# Reading a minibinder's interface with a Tox-PL-2 protein, swap by swap

The surface this binder covers is mostly loop, with aromatic and aliphatic side chains lying among charged ones. It belongs to a Tox-PL-2 domain-containing protein from Tolypothrix sp. NIES-4075, and a helical minibinder of 63 residues rests against it. Every structure and binding verdict here comes from computation, not experiment.

Target sequence, possibly one domain of the protein: MYLKICVLRYSHGSVRRQNVPPVTSFFLYRTFCILFYICGEMSQLSDNDIYQEVGKIVANFRILECYECAQAVMQWLAENNIERKVVIIKTKKRKEYFILSTRLEQRGISDSITENGKHYGVEVRGRVFDNLSSDGLTREDWFNDFHCPSEQFIIEDSDKL

Starting binder: SKKERLKEAKENYKLLMNFFGLYAKEVKASKGNKKEFKRNLDKLIELGPDIVDMAKEIKRLEQ

Modelled complex:
Amino acid sequence: MYLKICVLRYSHGSVRRQNVPPVTSFFLYRTFCILFYICGEMSQLSDNDIYQEVGKIVANFRILECYECAQAVMQWLAENNIERKVVIIKTKKRKEYFILSTRLEQRGISDSITENGKHYGVEVRGRVFDNLSSDGLTREDWFNDFHCPSEQFIIEDSDKL
Amino acid sequence: SKKERLKEAKENYKLLMNFFGLYAKEVKASKGNKKEFKRNLDKLIELGPDIVDMAKEIKRLEQ
Repeated sequence: MYLKICVLRYSHGSVRRQNVPPVTSFFLYRTFCILFYICGEMSQLSDNDIYQEVGKIVANFRILECYECAQAVMQWLAENNIERKVVIIKTKKRKEYFILSTRLEQRGISDSITENGKHYGVEVRGRVFDNLSSDGLTREDWFNDFHCPSEQFIIEDSDKL
Repeated sequence: SKKERLKEAKENYKLLMNFFGLYAKEVKASKGNKKEFKRNLDKLIELGPDIVDMAKEIKRLEQ
């Protein structure tokens, strides 16, 4: 705790502020560094907190809105300094434009999740999230959820959409 | 097991029928676009034998 306060002071002091009286500067640095440390610690989210917040985000998106869903999730994760990646599943065969989801079929929905043979998810803390359900899936379960006529897919990871 | 094979075959049949329905809808919707119509119709033709083969497998497993 105390060492973090001192590090932040050195980082700031290298730029500008040499005119503050020594006594006042010392107390302000201590108070500022303590507040910064507390704010930094309070901004760290547990895995379960991340899963719940991402689950709330994805619930706002409909079938065929996987790209927009992935955008919103990636933006929220970036704003919170959380490691993330886009996971893209594509039908291997050019003429296979439709993908069916076991998650949707179990809910009685036989609509395709795509019209171009592509579907987007976001992987965070070992779970893949998309617009089809509020809970994240393991990468394996996420992949196995999808069907196309040939059952041939390509999976790609990306830092960006 | 035979029971698991039958379940799997029925699931595959249902998936193939769902895809057939999707492409059939697109054939109808693409009636005014020669290239899209042919593409979707070719896909239906490709699916047909697979559906028939799965129906035959289900019948065999239920004997």

The binder's first helix meets the target's Y97, F98, L100 and the loop from H147 to P149, while its second helix reaches E96, Y97 and P149. Swaps always belong to the binder, and residues numbered above 63 always belong to the target. Each trial is compared with the working design, the best so far.

## Trial 1

Problem: What is the predicted impact of L15T, F19M and R39Y on binding strength?

Solution: It falls sharply, and the complex cannot be modelled reliably. On the first helix, L15 lies against L100 and H147, and F19 nestles among F98, L100, H147, C148 and P149. On the second, R39 leans on Y97. Lost hydrophobic contact is a plausible cause, but the swaps cannot be separated. The starting binder remains the working design.

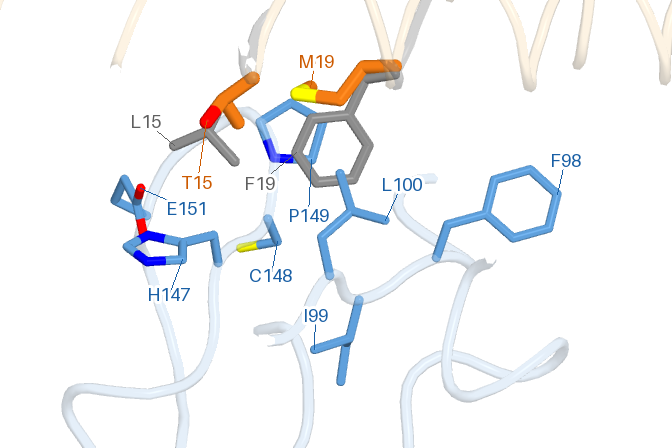
F19M and L15T, overlaid on the earlier pose near F98, L100 and H147, with old side chains gray, new ones orange and target residues blue. Throughout, dashed lines are the polar contacts of just the one model drawn; the discussion ignores those that don't recur across predictions.

## Trial 2

Problem: Do F19M and E26K damage the interface?

Solution: Yes, predicted binding suffers badly, and no dependable pose emerges. Methionine replaces the flat ring of F19 with a flexible chain, while lysine reverses the charge of first-helix E26, which rests on F98. Both poor variants so far share F19M, making it a suspect. Neither swap is kept.

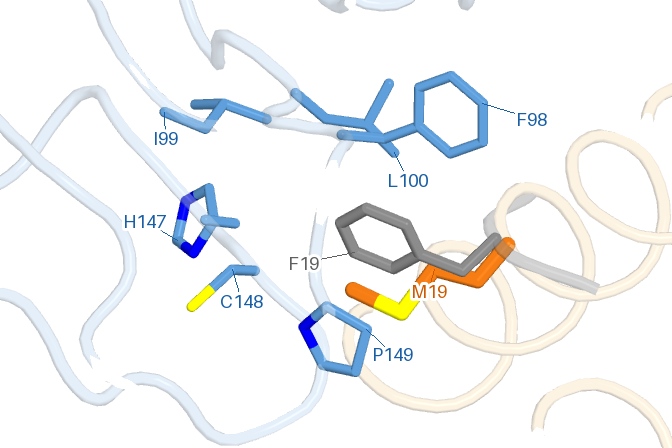
F19M, overlaid on the earlier pose among target residues F98, L100, H147 and P149.

## Trial 3

Problem: Does the R5A, N18R variant still hold the target as well as before?

Solution: No, it is predicted to hold less well. Both sites are on the first helix, where position 5 makes no lasting target contact either way. N18 only grazes L100, E105 and S110, whereas R18 lies against L100 and forms a salt bridge with E105. L16 gains contact with P149, but K14 loses its own bridge to E105 and K43 leaves P149. The new charge pair may simply replace the old one. Both swaps are dropped.

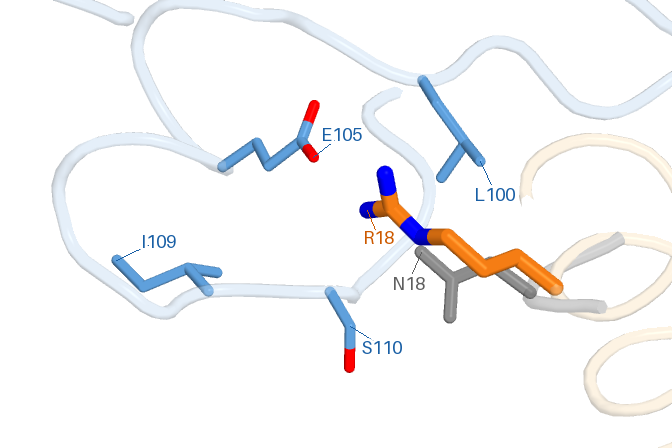
N18R beside target residues L100, E105 and S110.

## Trial 4

Problem: Will the target be bound less tightly after F19L?

Solution: Yes, far less tightly by prediction, with no trustworthy pose. This lone swap isolates position 19. Leucine is hydrophobic too, so the patch between F98 and P149 seems to need something more, probably the size and flat face of phenylalanine. F19 stays.

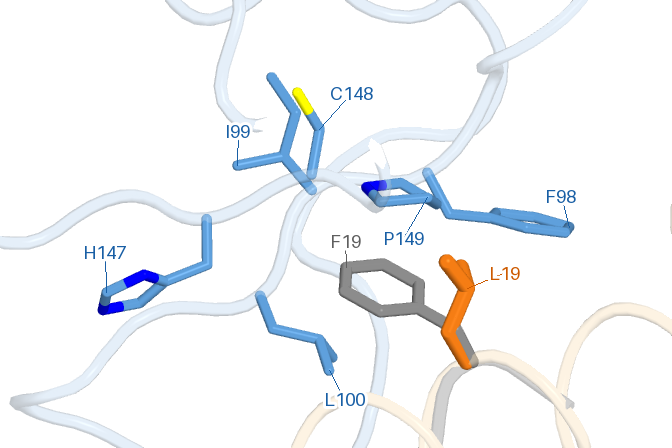
F19L, overlaid on the earlier pose near target residues F98, L100, H147 and P149.

## Trial 5

Problem: How do R39E and K43Y affect binding strength?

Solution: Predicted strength increases. On the second helix, K43 touched E96 and P149 and made a salt bridge with E96. Y43 keeps both neighbors, hydrogen-bonds to E96 and also lies against K95. E39 only brushes Y97, where arginine had rested. Tyrosine's broader contact may explain the gain, though neither swap is tested alone. Both enter the working design.

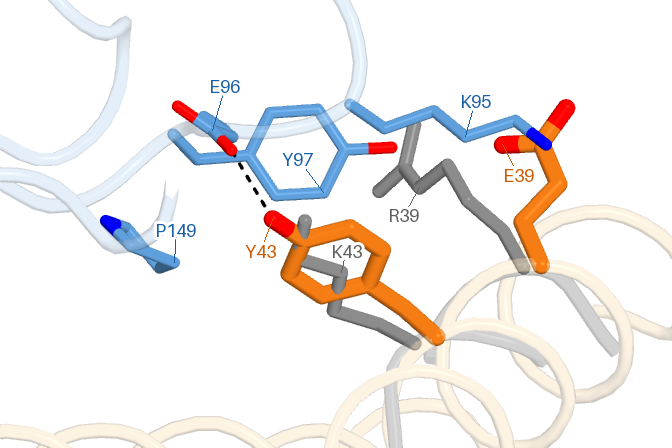
K43Y and R39E beside target residues K95, E96, Y97 and P149.

## Trial 6

Problem: Can you tell whether F19Y, E26K and E46Q harm the interface?

Solution: Yes, binding likely suffers greatly, and the modelled pose is unreliable. Tyrosine keeps the ring at 19 but brings a hydroxyl into a largely nonpolar patch. E46Q removes the charge behind a second-helix salt bridge to K95, and E26K changes a neighbor of F98. Any of these could contribute, and none is kept.

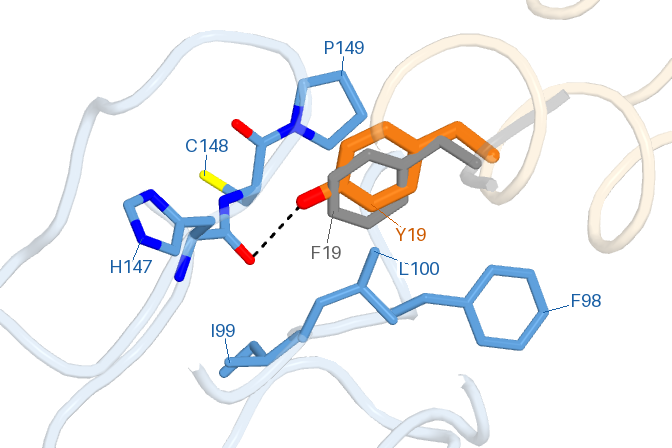
F19Y among target residues F98, L100, H147 and P149.

## Trial 7

Problem: With K14I and N18D, does the binder grip as well as before?

Solution: No, the predicted grip is much weaker, and the binder finds no convincing placement. Isoleucine cannot make the salt bridge from K14 to E105, and aspartate puts a negative charge near that same glutamate. Together they may turn attraction into repulsion. The working design is unchanged.

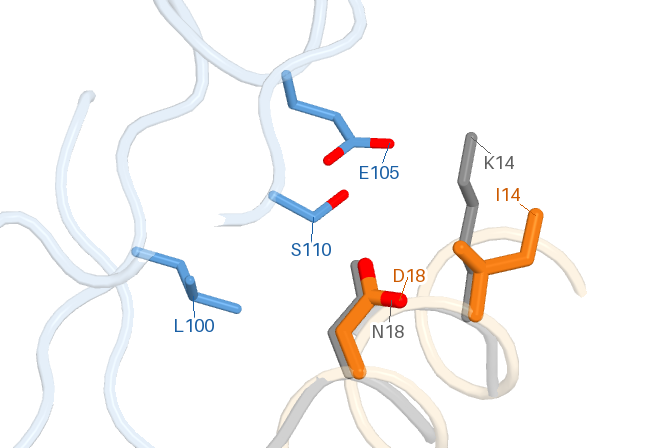
N18D and K14I, overlaid on the earlier pose near target residues L100, E105 and S110.

## Trial 8

Problem: Is the target held less tightly after L22V, E26Q and E39R?

Solution: Yes, less tightly in the model. First-helix L22 spans F98, L100 and S112, but the shorter valine reaches only F98. Y23 also loses its hydrogen bond to the Y97 backbone. Q26 still rests on F98, and R39 regains contact with Y97, adding a backbone hydrogen bond. New contacts elsewhere, including a salt bridge from K25 to D111, apparently fail to compensate. The swaps are discarded.

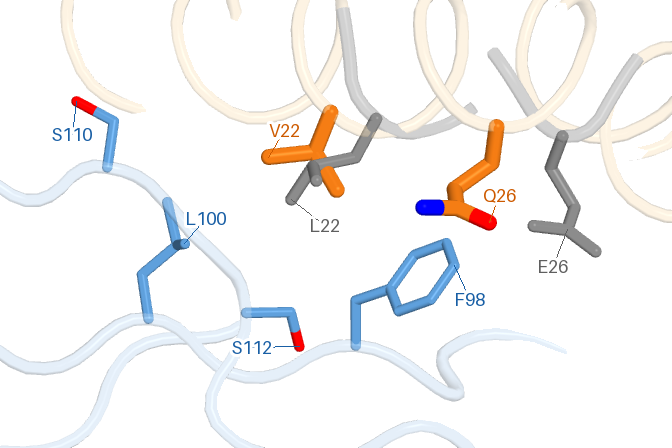
L22V and E26Q beside target residues F98, L100 and S112.

## Trial 9

Problem: What do K14E and E26D do to binding strength?

Solution: Computed strength drops steeply. With its charge reversed, position 14 loses the bridge to E105 and all lasting target contact. D26 still touches F98 and gains a hydrogen bond to Y97, but L22 slips off L100. Charge repulsion and disturbed packing may both matter. Neither swap is carried forward.

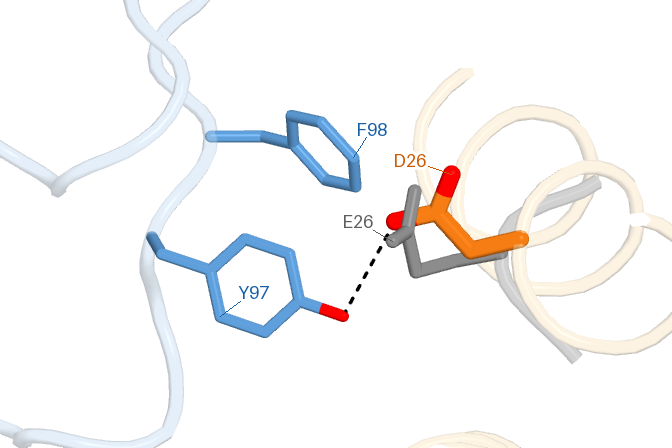
E26D beside target residues Y97 and F98.

## Trial 10

Problem: Does E26D by itself damage the interface?

Solution: Yes, predicted binding suffers severely, leaving no credible pose. Aspartate keeps the charge but is one carbon shorter and less favorable in a helix, which may unsettle the segment facing F98. The previous loss therefore cannot be pinned on K14E alone. E26 stays.

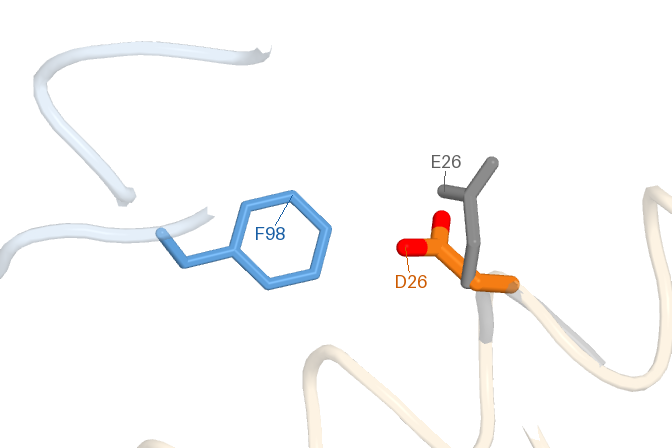
E26D, overlaid on the earlier pose next to the target's F98.

## Trial 11

Problem: Does the L15F, L22I variant hold on as well as the working design?

Solution: No, it is expected to hold less well. F15 keeps L100 and H147 and adds E105, which also gains contacts from K14 and N18. However, I22 touches only F98, and Y23 stops packing against Y97. Like valine, isoleucine branches close to the backbone and misses L100 and S112, so leucine's shape may matter here. Both leucines stay.

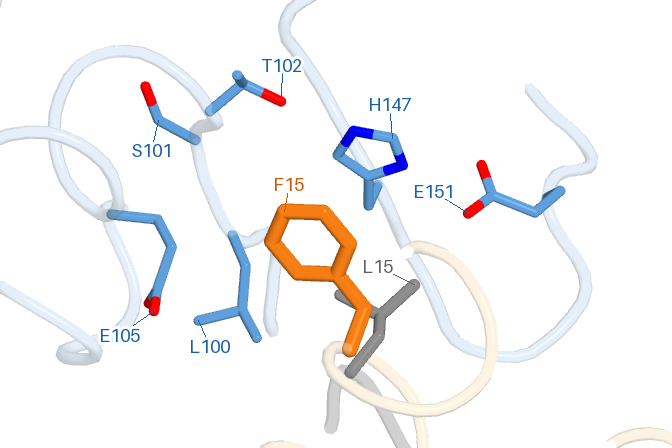
L15F near target residues L100, E105 and H147.

## Trial 12

Problem: Will N18R, F20Y and E26K loosen the hold on the target?

Solution: No, the predicted hold is about equally tight. R18 again contacts L100 and bridges to E105, with no net gain for the variant. Position 20, on the first helix, makes no lasting target contact with either ring. K26 rests on F98 as glutamate did, which points suspicion toward its companion swaps in trials 2 and 6. The working design stands.

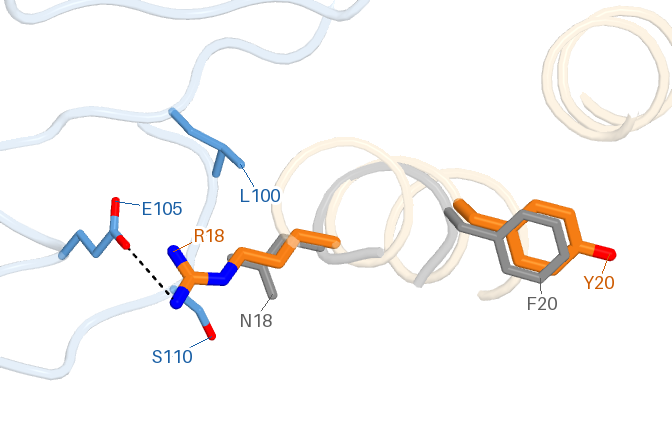
N18R and F20Y, with target residues L100, E105 and S110.

## Trial 13

Problem: What impact do N18Y and Y23F have on binding strength?

Solution: The predicted decrease is large, and the binder's placement becomes uncertain. First-helix Y23 lies against Y97 and F98 and hydrogen-bonds to the backbone of K95 and Y97. Phenylalanine lacks the hydroxyl for such bonds, while a bulky Y18 might crowd the area near L100. Either could be responsible, and both are dropped.

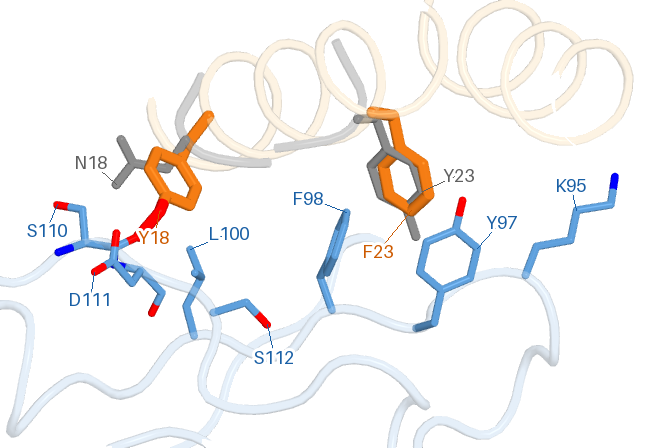
Y23F and N18Y near target residues K95, Y97, F98 and L100.

## Trial 14

Problem: Would N12R hurt the interface?

Solution: No, it likely benefits binding. N12, on the first helix, has no lasting target contact. The longer, positively charged arginine forms a salt bridge with E151 and a hydrogen bond to the P149 backbone, and L16 now touches P149 too. This lone swap seems to extend the interface without costing an existing contact. R12 joins the working design.

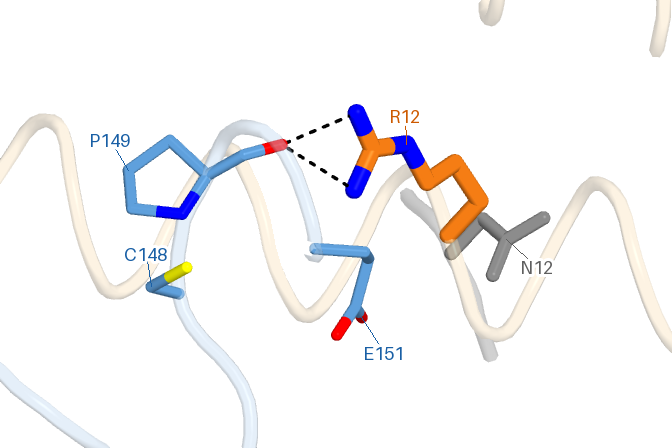
N12R beside target residues C148, P149 and E151.

## Trial 15

Problem: Does the R12W variant keep as good a hold on the target?

Solution: No, its modelled hold is weaker. Tryptophan lies against P149 and E151 but makes neither the salt bridge nor the backbone hydrogen bond. This spot appears to reward charge and hydrogen bonding over bulk. R12 stays.

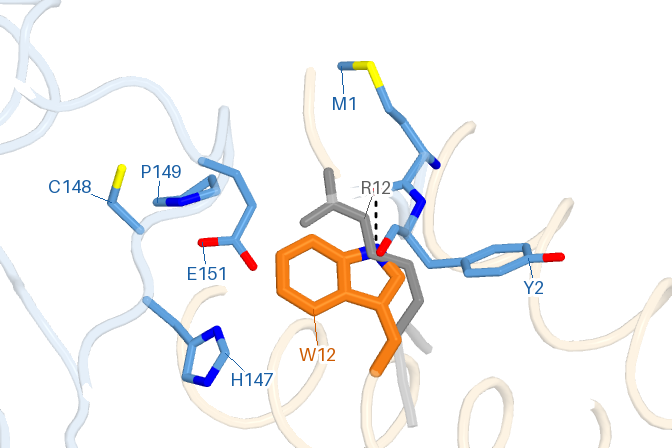
R12W beside target residues H147, P149 and E151.

## Trial 16

Problem: With R12 and Y43 in place, is the target bound less tightly after F19L?

Solution: Yes, much less tightly by prediction. This time there is a pose to inspect: L19 keeps L100, C148 and P149 but loses F98 and H147. The ring evidently spans both target loops more fully than leucine can, and the gains elsewhere do not make it dispensable. F19 is retained.

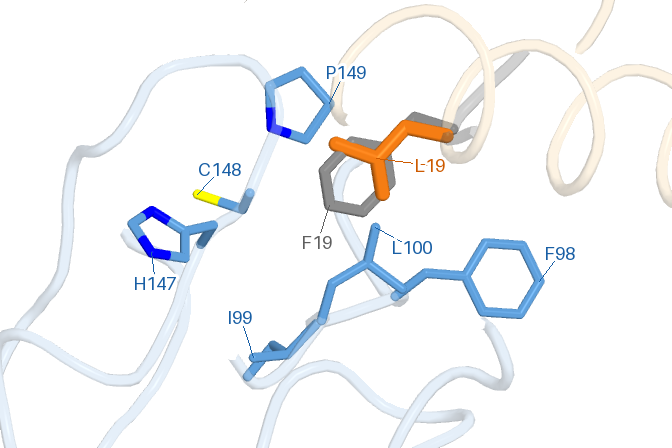
F19L among target residues F98, L100, H147 and P149.

## Trial 17

Problem: How does binding strength respond to M17I, K25R and E26K?

Solution: It is essentially unaffected in the prediction. First-helix positions 17 and 25 make no lasting target contact before or after. K26 rests on Y97 instead of F98, and L16 loses P149. Position 26 again seems to tolerate a long side chain of either charge. The working design is unchanged.

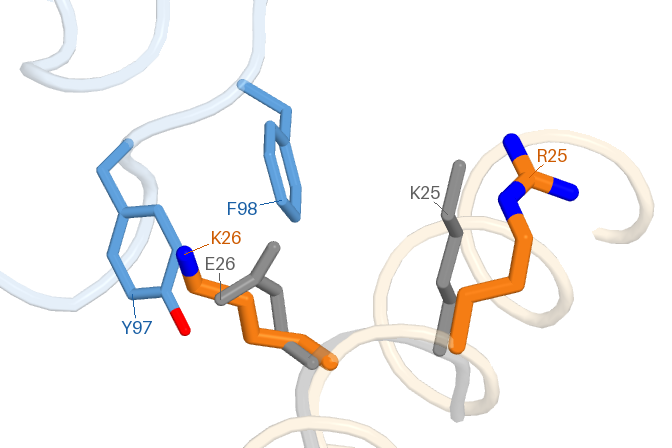
E26K and K25R, with target residues Y97 and F98.

## Trial 18

Problem: Are L16R, F19K and L47M damaging to the interface?

Solution: Yes, binding likely suffers heavily, and no reliable pose is found. L16, F19 and second-helix L47 all touch P149. The variant puts positive charges at 16 and 19, where they would be costly to bury, and a more flexible chain at 47. Losing F19 could suffice, judging by F19L, but the others may contribute. None is kept.

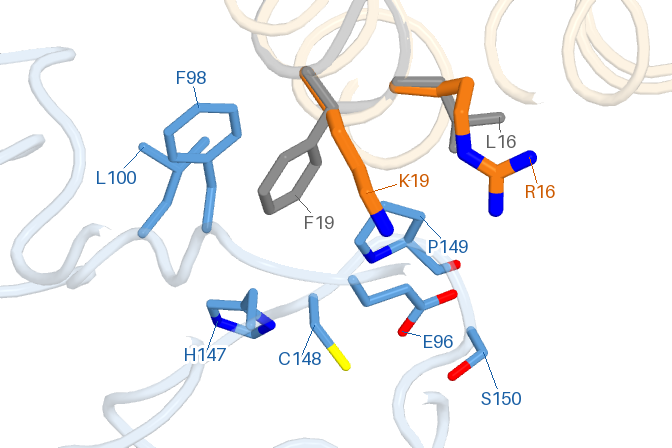
F19K and L16R, overlaid on the earlier pose near target residues F98, L100 and P149.

## Trial 19

Problem: Does the E26K, Y43M, E46Y variant hold the target as well as before?

Solution: Yes, and it is predicted to hold even better. Y46 gives up glutamate's salt bridge with K95, but lies against that lysine and hydrogen-bonds to K93 and E96. M43 keeps only K95, losing tyrosine's contacts with E96 and P149. K26 touches Y97 as well as F98, while L16 leaves P149. Y46 may take over the job of engaging E96, though credit cannot be assigned to one swap. All three are kept.

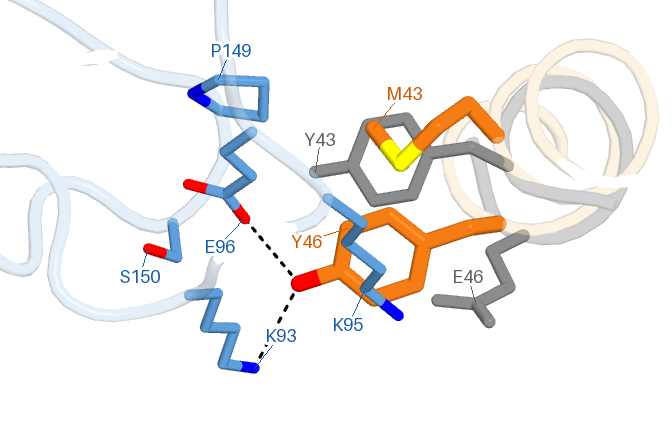
Y43M and E46Y beside target residues K93, K95, E96 and P149.

## What the target wants from a binder

The best design is that of trial 19, which differs from the start by N12R, E26K, R39E, K43M and E46Y. Its modelled interface is confident, and its predicted binding is far better than the starting binder's.

Final binder: SKKERLKEAKERYKLLMNFFGLYAKKVKASKGNKKEFKENLDMLIYLGPDIVDMAKEIKRLEQ

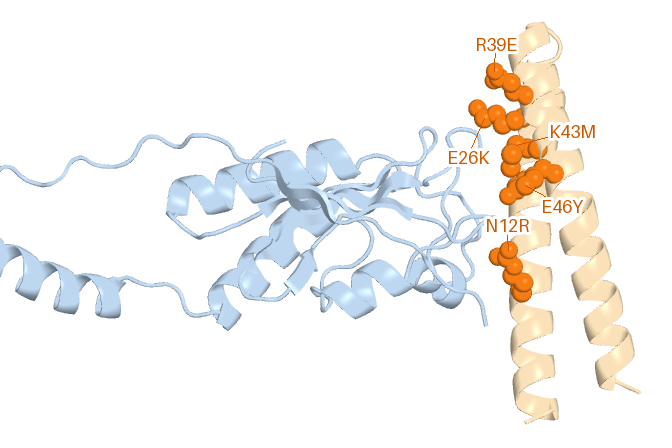
The final complex, with the target pale blue, the binder pale orange and side chains that differ from the start shown as orange spheres.

Above all, the predictions favor phenylalanine at binder position 19, spanning the target's F98, L100 and H147 to P149. Every variant replacing it fares far worse. Around it they favor L15 and L22 against L100, L47 against P149, and Y23 bonded to the backbone of K95 and Y97, although these positions are only changed alongside others.

At the edge, they favor positive side chains facing the target's glutamates: arginine at 12 for E151 and, less directly shown, lysine at 14 for E105. Position 26 takes a long side chain, glutamate or lysine, beside F98. On the second helix, M43 with Y46 suits the loop from K93 to E96.

The clearest swaps to avoid are leucine at 19, aspartate at 26 and tryptophan at 12. Combined swaps also argue, less firmly, against valine or isoleucine at 22, removing the hydroxyl at 23 and placing acidic side chains near the target's E105.